# A nanobody against a bacterial DUF1318 protein

Our starting design is a nanobody that sits across the helices of its target, a bacterial DUF1318 domain-containing protein, using all three CDR loops and part of its framework.

The nanobody: EVQVVESGGGLVQPGGSLRLSCAASGFTFGFRFFQLGWYRQAPGNQHERVAIILFSGNSFYPDSVKGRFTISRDNAKNTGYLQMNSLKSEDTAVYYCAANSFSRSQRVYWGQGTQVTVSS

The target: MHYRAHVALALAVSVYAVPVNAQTQEEQALSLLRASSAQSAIITFCGKHYAIDGTTALRISQTARDVATKVLGQEQANAAFKDELARRYAEVKEVGEQQWCADQREALSEGEVRIFKD

The two are predicted to dock like this:
Amino acid sequence: MHYRAHVALALAVSVYAVPVNAQTQEEQALSLLRASSAQSAIITFCGKHYAIDGTTALRISQTARDVATKVLGQEQANAAFKDELARRYAEVKEVGEQQWCADQREALSEGEVRIFKD
Amino acid sequence: EVQVVESGGGLVQPGGSLRLSCAASGFTFGFRFFQLGWYRQAPGNQHERVAIILFSGNSFYPDSVKGRFTISRDNAKNTGYLQMNSLKSEDTAVYYCAANSFSRSQRVYWGQGTQVTVSS
């Protein structure tokens, strides 16, 4: 899993980011935090609906946070990550756990990241 | 589809103030789930973020505008704001609002921009 962390980060960002001509490092860091928070929420809510590779998801999430911290600084990266988690939990509450998890599985089905084992 | 439209730009003297607005429409879930950012781009440069307001209300600014710019939002009006005070010639740019909504695909929605010119 050590080598694949770099590949998984790139793919996780592309799943959660709209292709743009000129994304800045700050935009890329925010996209990583959004993806990282989604992966954390998937681990929390989706295991009873789907088989989840929690080890891979946690490793990708931590690597994404480390990269984002170097770009944004620790105070902003930590605050943004906690806030993104709160947003994801609120999304689950509004949409419902089953639908939210299905949406995440569909969003990741086109990428190379295999957080959903099925 | 989600749309955002900026307004409030114009010509202002150094030291002056402007308030930009970002009106959002076409969203499926509540506006409160948006993360809003303000970006600017001067000719020949890459765009830079000048403010972001998160779901919780936490706000962040780069050092170049910290203390002079304030991002805010009115969720009842589906509108974000950028209050710009103590404007400098270096603040001259096209200002863009960016919104990140509930993410099936982590879409970022950009407006068309509003020109801010700070000149004597």
């Amino acid at each position: 899993m050590h080598y694949r962390a770099h590949v998984a980060l790139a793919l996780a960002v592309s799943v959660y980011a709209v292709p743009v001509n000129a994304q800045t490092q700050e935009e890329q860091a925010l996209s990583l935090l959004r993806a990282s928070s989604a992966q954390s929420a998937i681990i929390t809510f989706c295991g009873k609906h789907y088989a989840i590779d929690g080890t891979t998801a946690l490793r990708i999430s931590q690597t994404a946070r480390d990269v984002a911290t170097k770009v944004l600084g620790q105070e902003q990266a930590n605050a943004a990550f906690k806030d993104e988690l709160a947003r994801r939990y609120a999304e689950v509450k509004e949409v419902g756990e089953q639908q939210w998890c299905a949406d995440q599985r569909e969003a990741l089905s086109e990428g190379e990241v295999r957080i959903f084992k099925d | 589809e989600v749309q955002v439209v900026e307004s409030g730009g114009g010509l202002v003297q150094p030291g002056g103030s402007l308030r930009l607005s970002c009106a959002a429409s076409g969203f499926t879930f509540g506006f409160r789930f948006f993360q809003l950012g303000w970006y600017r781009q001067a000719p020949g440069n890459q765009h830079e973020r000048v403010a972001i307001i998160l779901f919780s209300g936490n706000s962040f600014y780069p050092d170049s505008v910290k203390g002079r710019f304030t991002i805010s939002r009115d969720n009842a009006k589906n509108t974000g704001y950028l209050q710009m005070n103590s404007l400098k010639s270096e603040d001259t740019a096209v200002y863009y609002c960016a919104a990140n909504s509930f993410s099936r695909s982590q879409r970022v929605y950009w407006g068309q921009g509003t020109q801010v010119t700070v000149s004597s």

Every structure and binding effect here is computed; none of these binders has been made or measured. Numbering runs sequentially along each chain, without an antibody scheme.

CDR1 lies over target A90, E91, E94 and V95. CDR2 gathers around target D83, while CDR3 reaches target R34, R87, W100 and D103. The framework meets target E26 and E27. Each candidate is built on the best design so far, the template, and compared with it.

## The CDR loops along the helices

We begin with R32->E + N100->R + S105->R. Binder R32 forms a salt bridge with target E94, N100 touches target R34 and hydrogen-bonds to R87, and binder S105 has no steady partner. The candidate is predicted to bind more weakly. Its placement is uncertain, but repulsion is plausible: we have put an acid beside an acid and an arginine beside arginines.

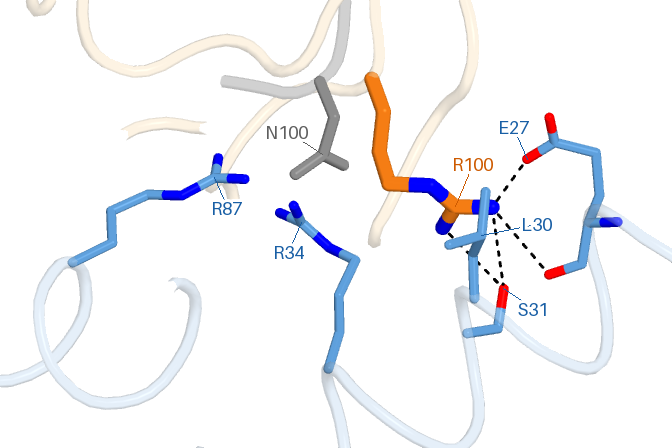
N100->R near target R34 and R87, with the old side chain gray, the new one orange and target residues blue. Throughout, dashed lines are the polar contacts of just the one model drawn; only those that persist from model to model count as bonds in the text.

In F55->R + F60->L, we replace one ring lying against target A86, R87 and A90 and another resting on target Q76. Predicted binding is greatly impaired, and no reliable pose emerges. The rings may supply packing that these replacements cannot.

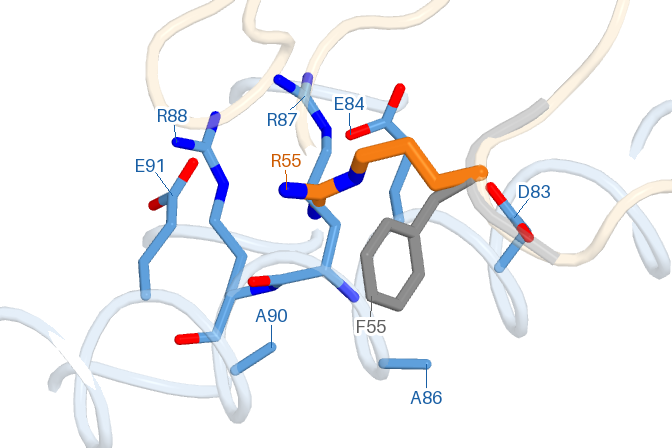
F55->R, overlaid on the template's pose, near target D83, A86, R87 and A90.

L54->I alters a leucine nestled against target A80 and D83. This is a poorer predicted binder. We have no trustworthy new contacts, but isoleucine is leucine's size and branches nearer the backbone, so shape probably matters.

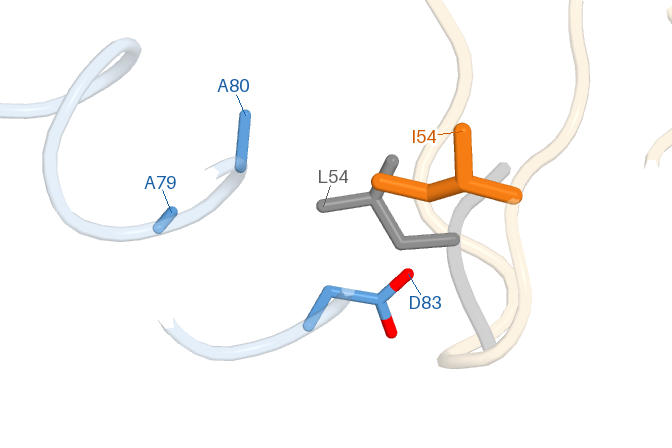
L54->I beside target A79, A80 and D83.

Next comes N100->E + R104->Y. The asparagine contacts target R34 and R87, and the arginine pairs with target D103. Together they are predicted to impair binding. The pose is unresolved, though tyrosine's inability to form that salt bridge could contribute.

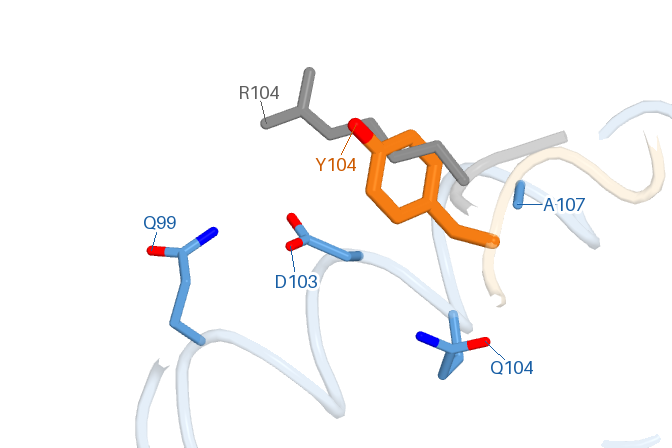
R104->Y near target D103, Q104 and A107.

F60->H changes only the ring on target Q76. The model expects weaker binding and cannot settle on a placement. Histidine is smaller and more polar, which suggests that phenylalanine's broad nonpolar face is useful here.

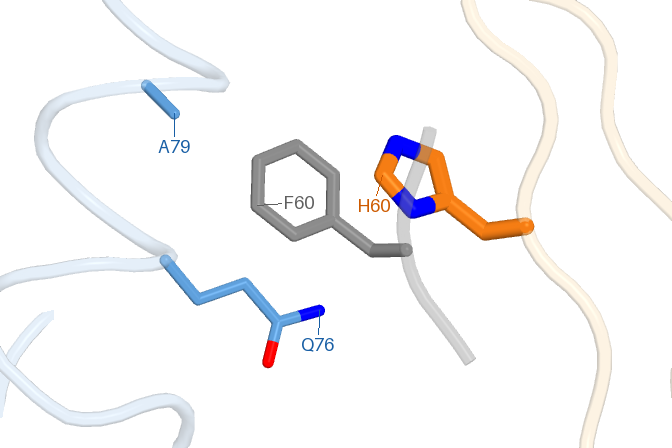
F60->H beside target Q76 and A79.

Now take F55->D + S103->D + S105->Q. The ring covers target A86, R87 and A90, with its backbone bonded to target D83; binder S103 hydrogen-bonds to target R88, and binder S105 is free. We get a far poorer predicted binder, without a dependable pose. Trading the ring for an acid near target D83 is one likely cost.

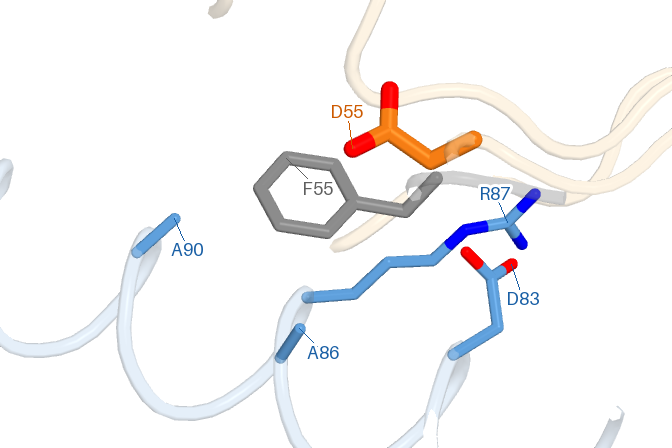
F55->D among target D83, A86, R87 and A90.

With F33->N + I52->V, we change a ring touching target A90, E91 and E94, and an isoleucine touching target L30. Binding is predicted to weaken. The new contacts are unclear, but both side chains shrink and may bury less surface.

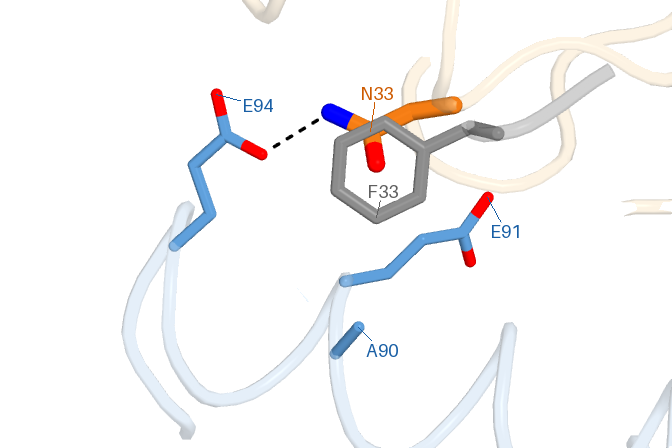
F33->N near target A90, E91 and E94.

F60->E + R104->H revisits the contact with target Q76 and the salt bridge to target D103. The pair impairs predicted binding and leaves the pose in doubt. Glutamate probably packs less well, and a mostly neutral histidine offers an acid less attraction.

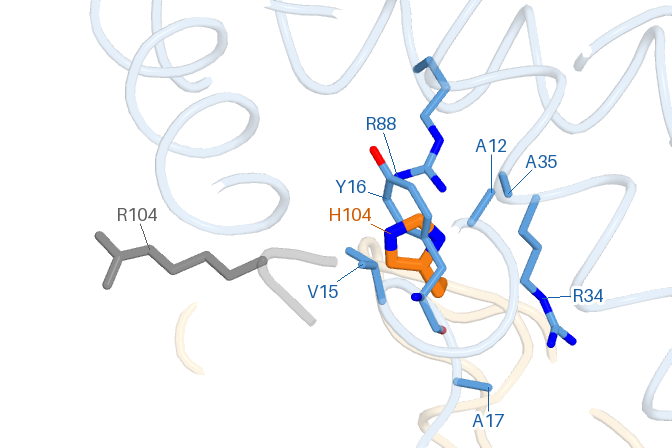
R104->H, overlaid on the template's pose, with target Y16, R34 and R88.

Consider F55->G + F102->N + R107->L. The first ring lies on target A86, R87 and A90, the second on target E91, V95 and W100, and the arginine has no regular contact. This candidate is expected to bind more weakly. No clear pose guides us, but losing two aromatic surfaces is a reasonable explanation.

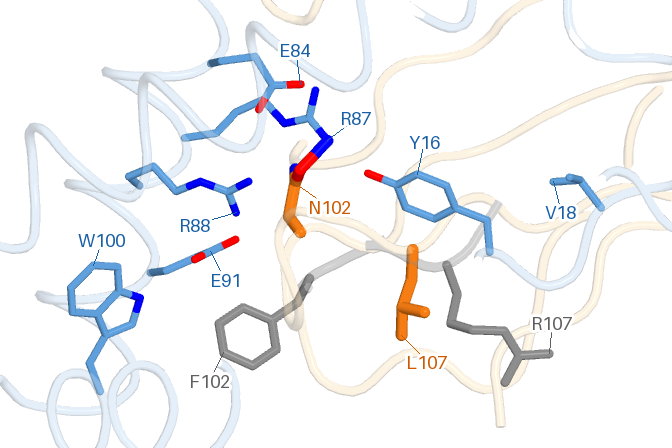
F102->N and R107->L with target R87, R88, E91 and W100.

## CDR3 and the neighboring loops

Our template is still the starting design. F102->Y adds a hydroxyl to the ring against target E91, V95 and W100. It is predicted to improve binding, and this candidate becomes the template.

The tyrosine stays against target E91 and W100 and gains a hydrogen bond to target D103, while packing on target V95 fades, as do contacts elsewhere with target A22 and Y16. The likely benefit is keeping an aromatic ring while offering a donor to a nearby acid.

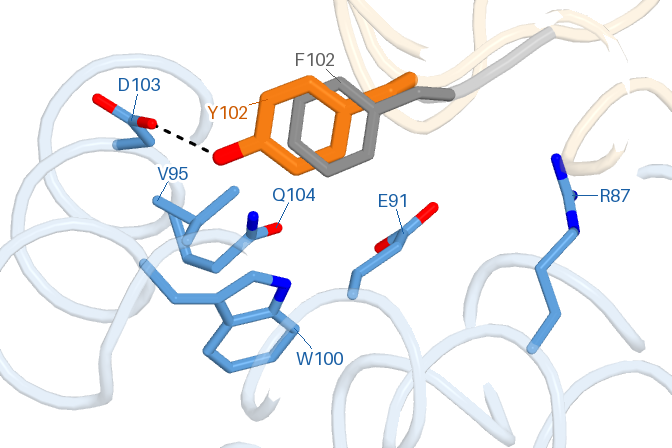
F102->Y among target E91, V95, W100 and D103.

On that background we try N100->E + S101->L + Q106->R. The asparagine engages target R34 and R87, the serine grazes target R87, and the glutamine brushes target A38 and R88. The result is a poorer predicted binder. In a shifted pose, binder E100 forms salt bridges with target R34 and R87, but binder R106 lands near target R87 and R88. That repulsion may outweigh the new attraction.

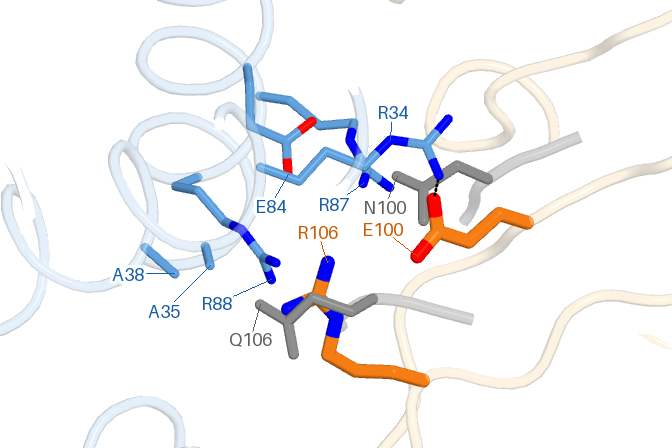
N100->E and Q106->R near target R34, R87 and R88.

R107->G changes a residue with no stable target contact. Predicted binding weakens. The glycine has no partner either, yet the nanobody shifts and its H47 lets go of target E27. Local contacts do not explain this; extra loop flexibility might.

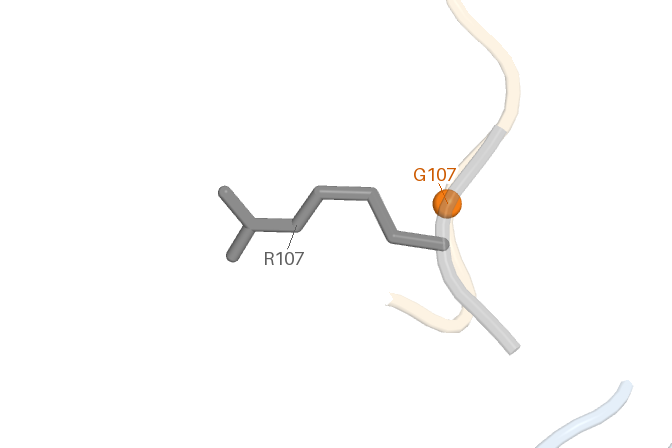
R107->G, with no target residue close enough to draw.

In L54->V + Y102->F + S105->K, the leucine meets target A80 and D83, the tyrosine meets target E91, W100 and D103, and the serine just reaches target A107. The candidate is predicted to bind much more weakly, with no settled pose. Removing the hydroxyl and branching position 54 near the backbone could both contribute, judging from the single mutations.

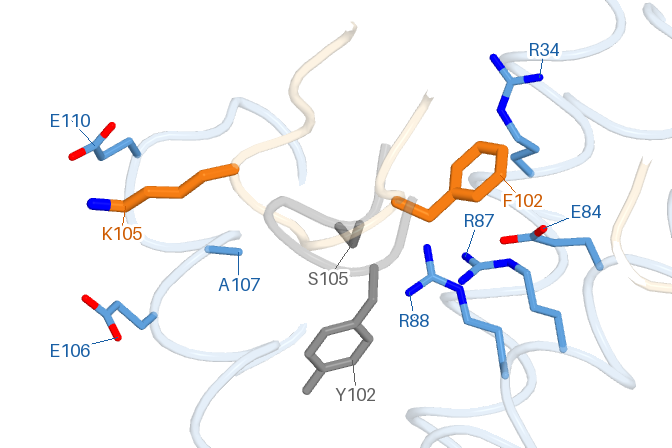
Y102->F and S105->K with target R87, R88, E106 and A107.

## CDR1, CDR2 and the helix from target D83 to V95

We turn to F29->R + F34->Y. The first ring rests on target E94 and V95; the second makes no lasting contact. These mutations are predicted to impair binding. Binder R29 touches target V95 and pairs with target D103, while binder Y34 stays unengaged. The pose moves, costing the bridge from binder R32 to target E94 and the packing of binder I52 on target L30. That rearrangement may cancel the gain.

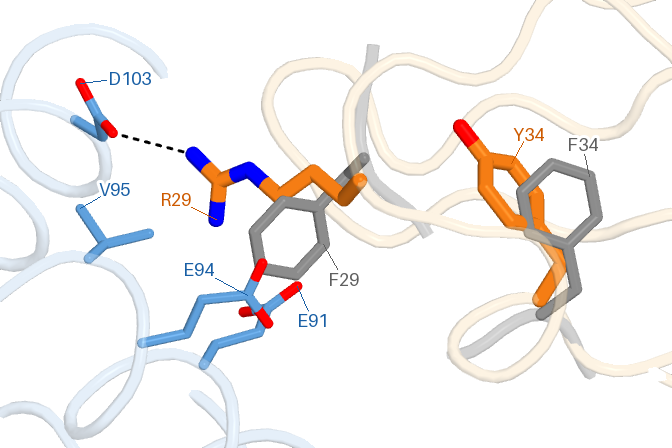
F29->R and F34->Y with target E94, V95 and D103.

F60->T + Y102->R replaces the ring on target Q76 and the ring by target E91, W100 and D103. Modelled binding is sharply impaired. We cannot place this candidate reliably, but lost aromatic packing is again a suspect.

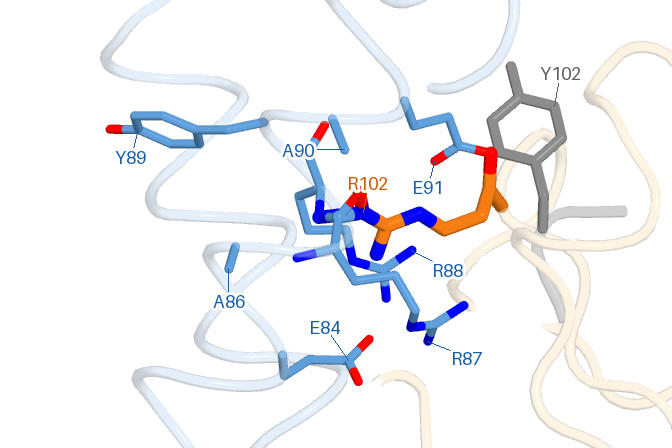
Y102->R near target R87, R88 and E91.

I52->L + F55->T + F60->Y changes CDR2 where it meets target L30, the patch around target A86, and target Q76, respectively. This makes a much poorer predicted binder, of uncertain orientation. Losing the ring at position 55 fits the earlier pattern, although the two conservative swaps may also matter.

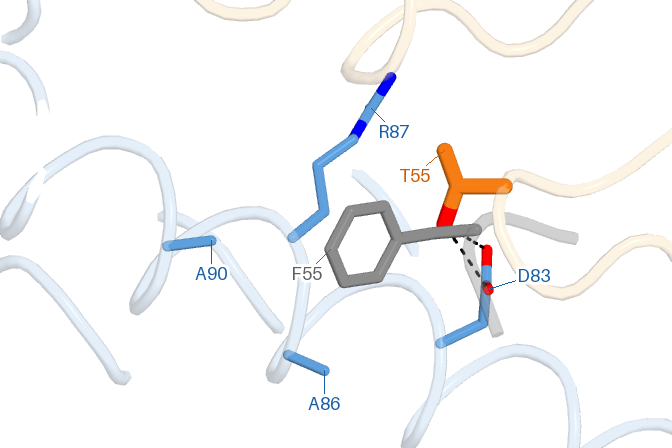
F55->T beside target D83, A86, R87 and A90.

Now G30->S + S101->Y: the glycine has no steady partner, and the serine only skims target R87. The candidate is predicted to bind more tightly, so both mutations join the template. Binder S30 lightly touches target E94, binder Y101 lightly touches target R87, and binder Y102 gains packing on target V95. Such modest contacts explain little, though the loops may be better positioned.

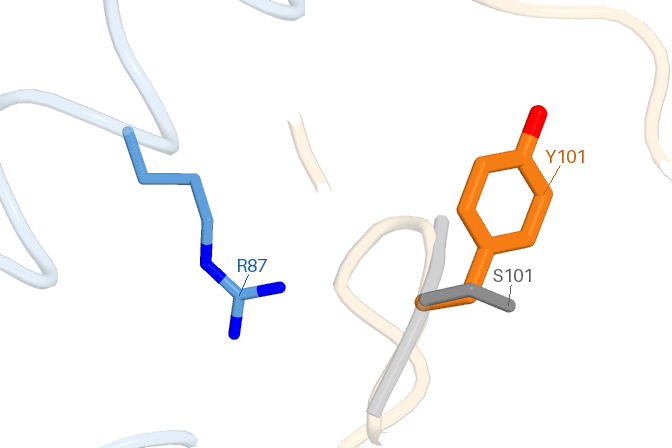
S101->Y beside target R87.

F29->R + F33->L + N58->T spans two loops. In this template, binder F29 touches target V95. Binder F33 lies on target A90, E91 and E94, with a backbone hydrogen bond to target R87, and binder N58 has no consistent contact. Predicted binding improves greatly, and we carry all three forward.

The nanobody shifts, placing its R29 against target E94 and V95 and its L33 against target A90 and E91. Binder T58 packs against target A79 and D83, bonding to that aspartate through both side chain and backbone. Binder S30 gains a backbone bond to target E94 and binder R49 a salt bridge to target E27, although binder R32 loses its bridge. The richer network around target D83 is an appealing explanation, but no candidate isolates any of the three mutations.

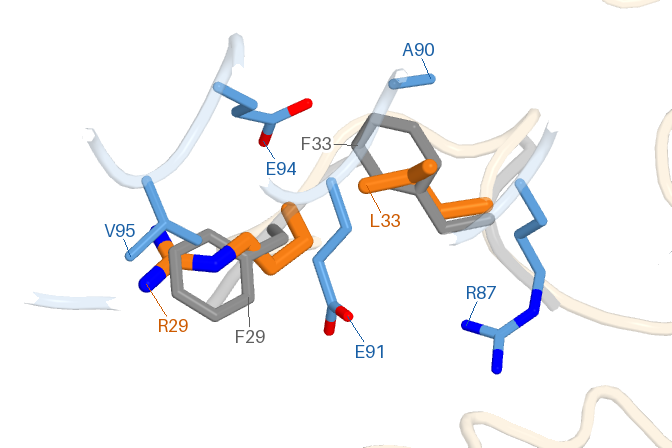
F33->L and F29->R along target A90, E91, E94 and V95.

In S56->K + F60->L, the serine sits against target D83 and bonds to it through the backbone, while the ring now lies among target E26, L30, L72, Q76 and A80. Binding is predicted to be far weaker. The pose shifts; binder K56 keeps the serine's contacts and adds target A86, but binder L60 retains only target L30. Leucine probably underfills the site, though the lysine may share responsibility.

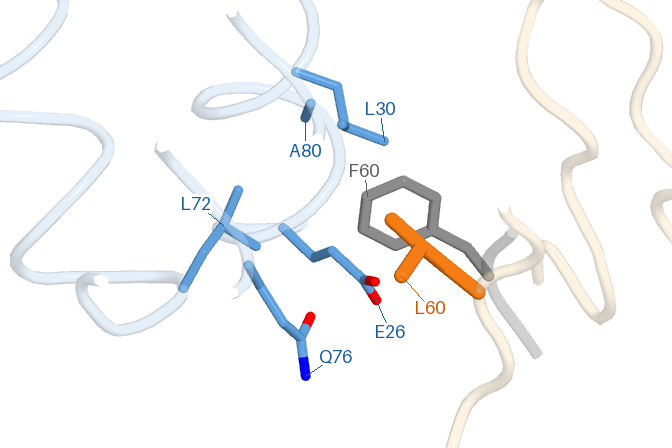
F60->L among target E26, L30, L72, Q76 and A80.

## The interface as a whole

The best design carries F29->R + G30->S + F33->L + N58->T + S101->Y + F102->Y. It is a far better predicted binder than the start, and its interface is modelled with confidence.

Its sequence: EVQVVESGGGLVQPGGSLRLSCAASGFTRSFRLFQLGWYRQAPGNQHERVAIILFSGTSFYPDSVKGRFTISRDNAKNTGYLQMNSLKSEDTAVYYCAANYYSRSQRVYWGQGTQVTVSS

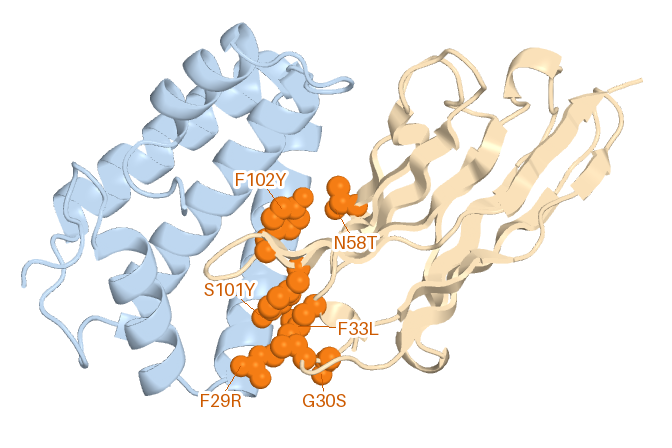
The whole final complex, with the target pale blue, the binder pale orange and side chains that differ from the start as orange spheres.

So what does this target want? In CDR2, the predictions favor surrounding target D83 with hydrogen bonds, from the backbone of binder residues 55 to 58 and the hydroxyl of T58. Around that network they favor closely fitting nonpolar side chains: leucine at 54, phenylalanine at 55 over target A86, R87 and A90, and phenylalanine at 60 by target L30 and L72. Single mutations support positions 54 and 60; the case for 55 rests on combinations.

In CDR3, they favor tyrosine at 102, whose partners depend on the pose and end up as target R34 and R87. Binder Y101 and S103 offer hydroxyls to target E91. In CDR1, the favored set of R29, S30 and L33 covers target A90, E91, E94 and V95. Arginines suit the outlying acids, with binder R49 at target E26 and E27, and binder R104 at target D103.

The predictions argue against stripping the rings from binder positions 55, 60 and 102, branching position 54 near the backbone, putting glycine at 107, or bringing more positive charge toward target R34, R87 and R88.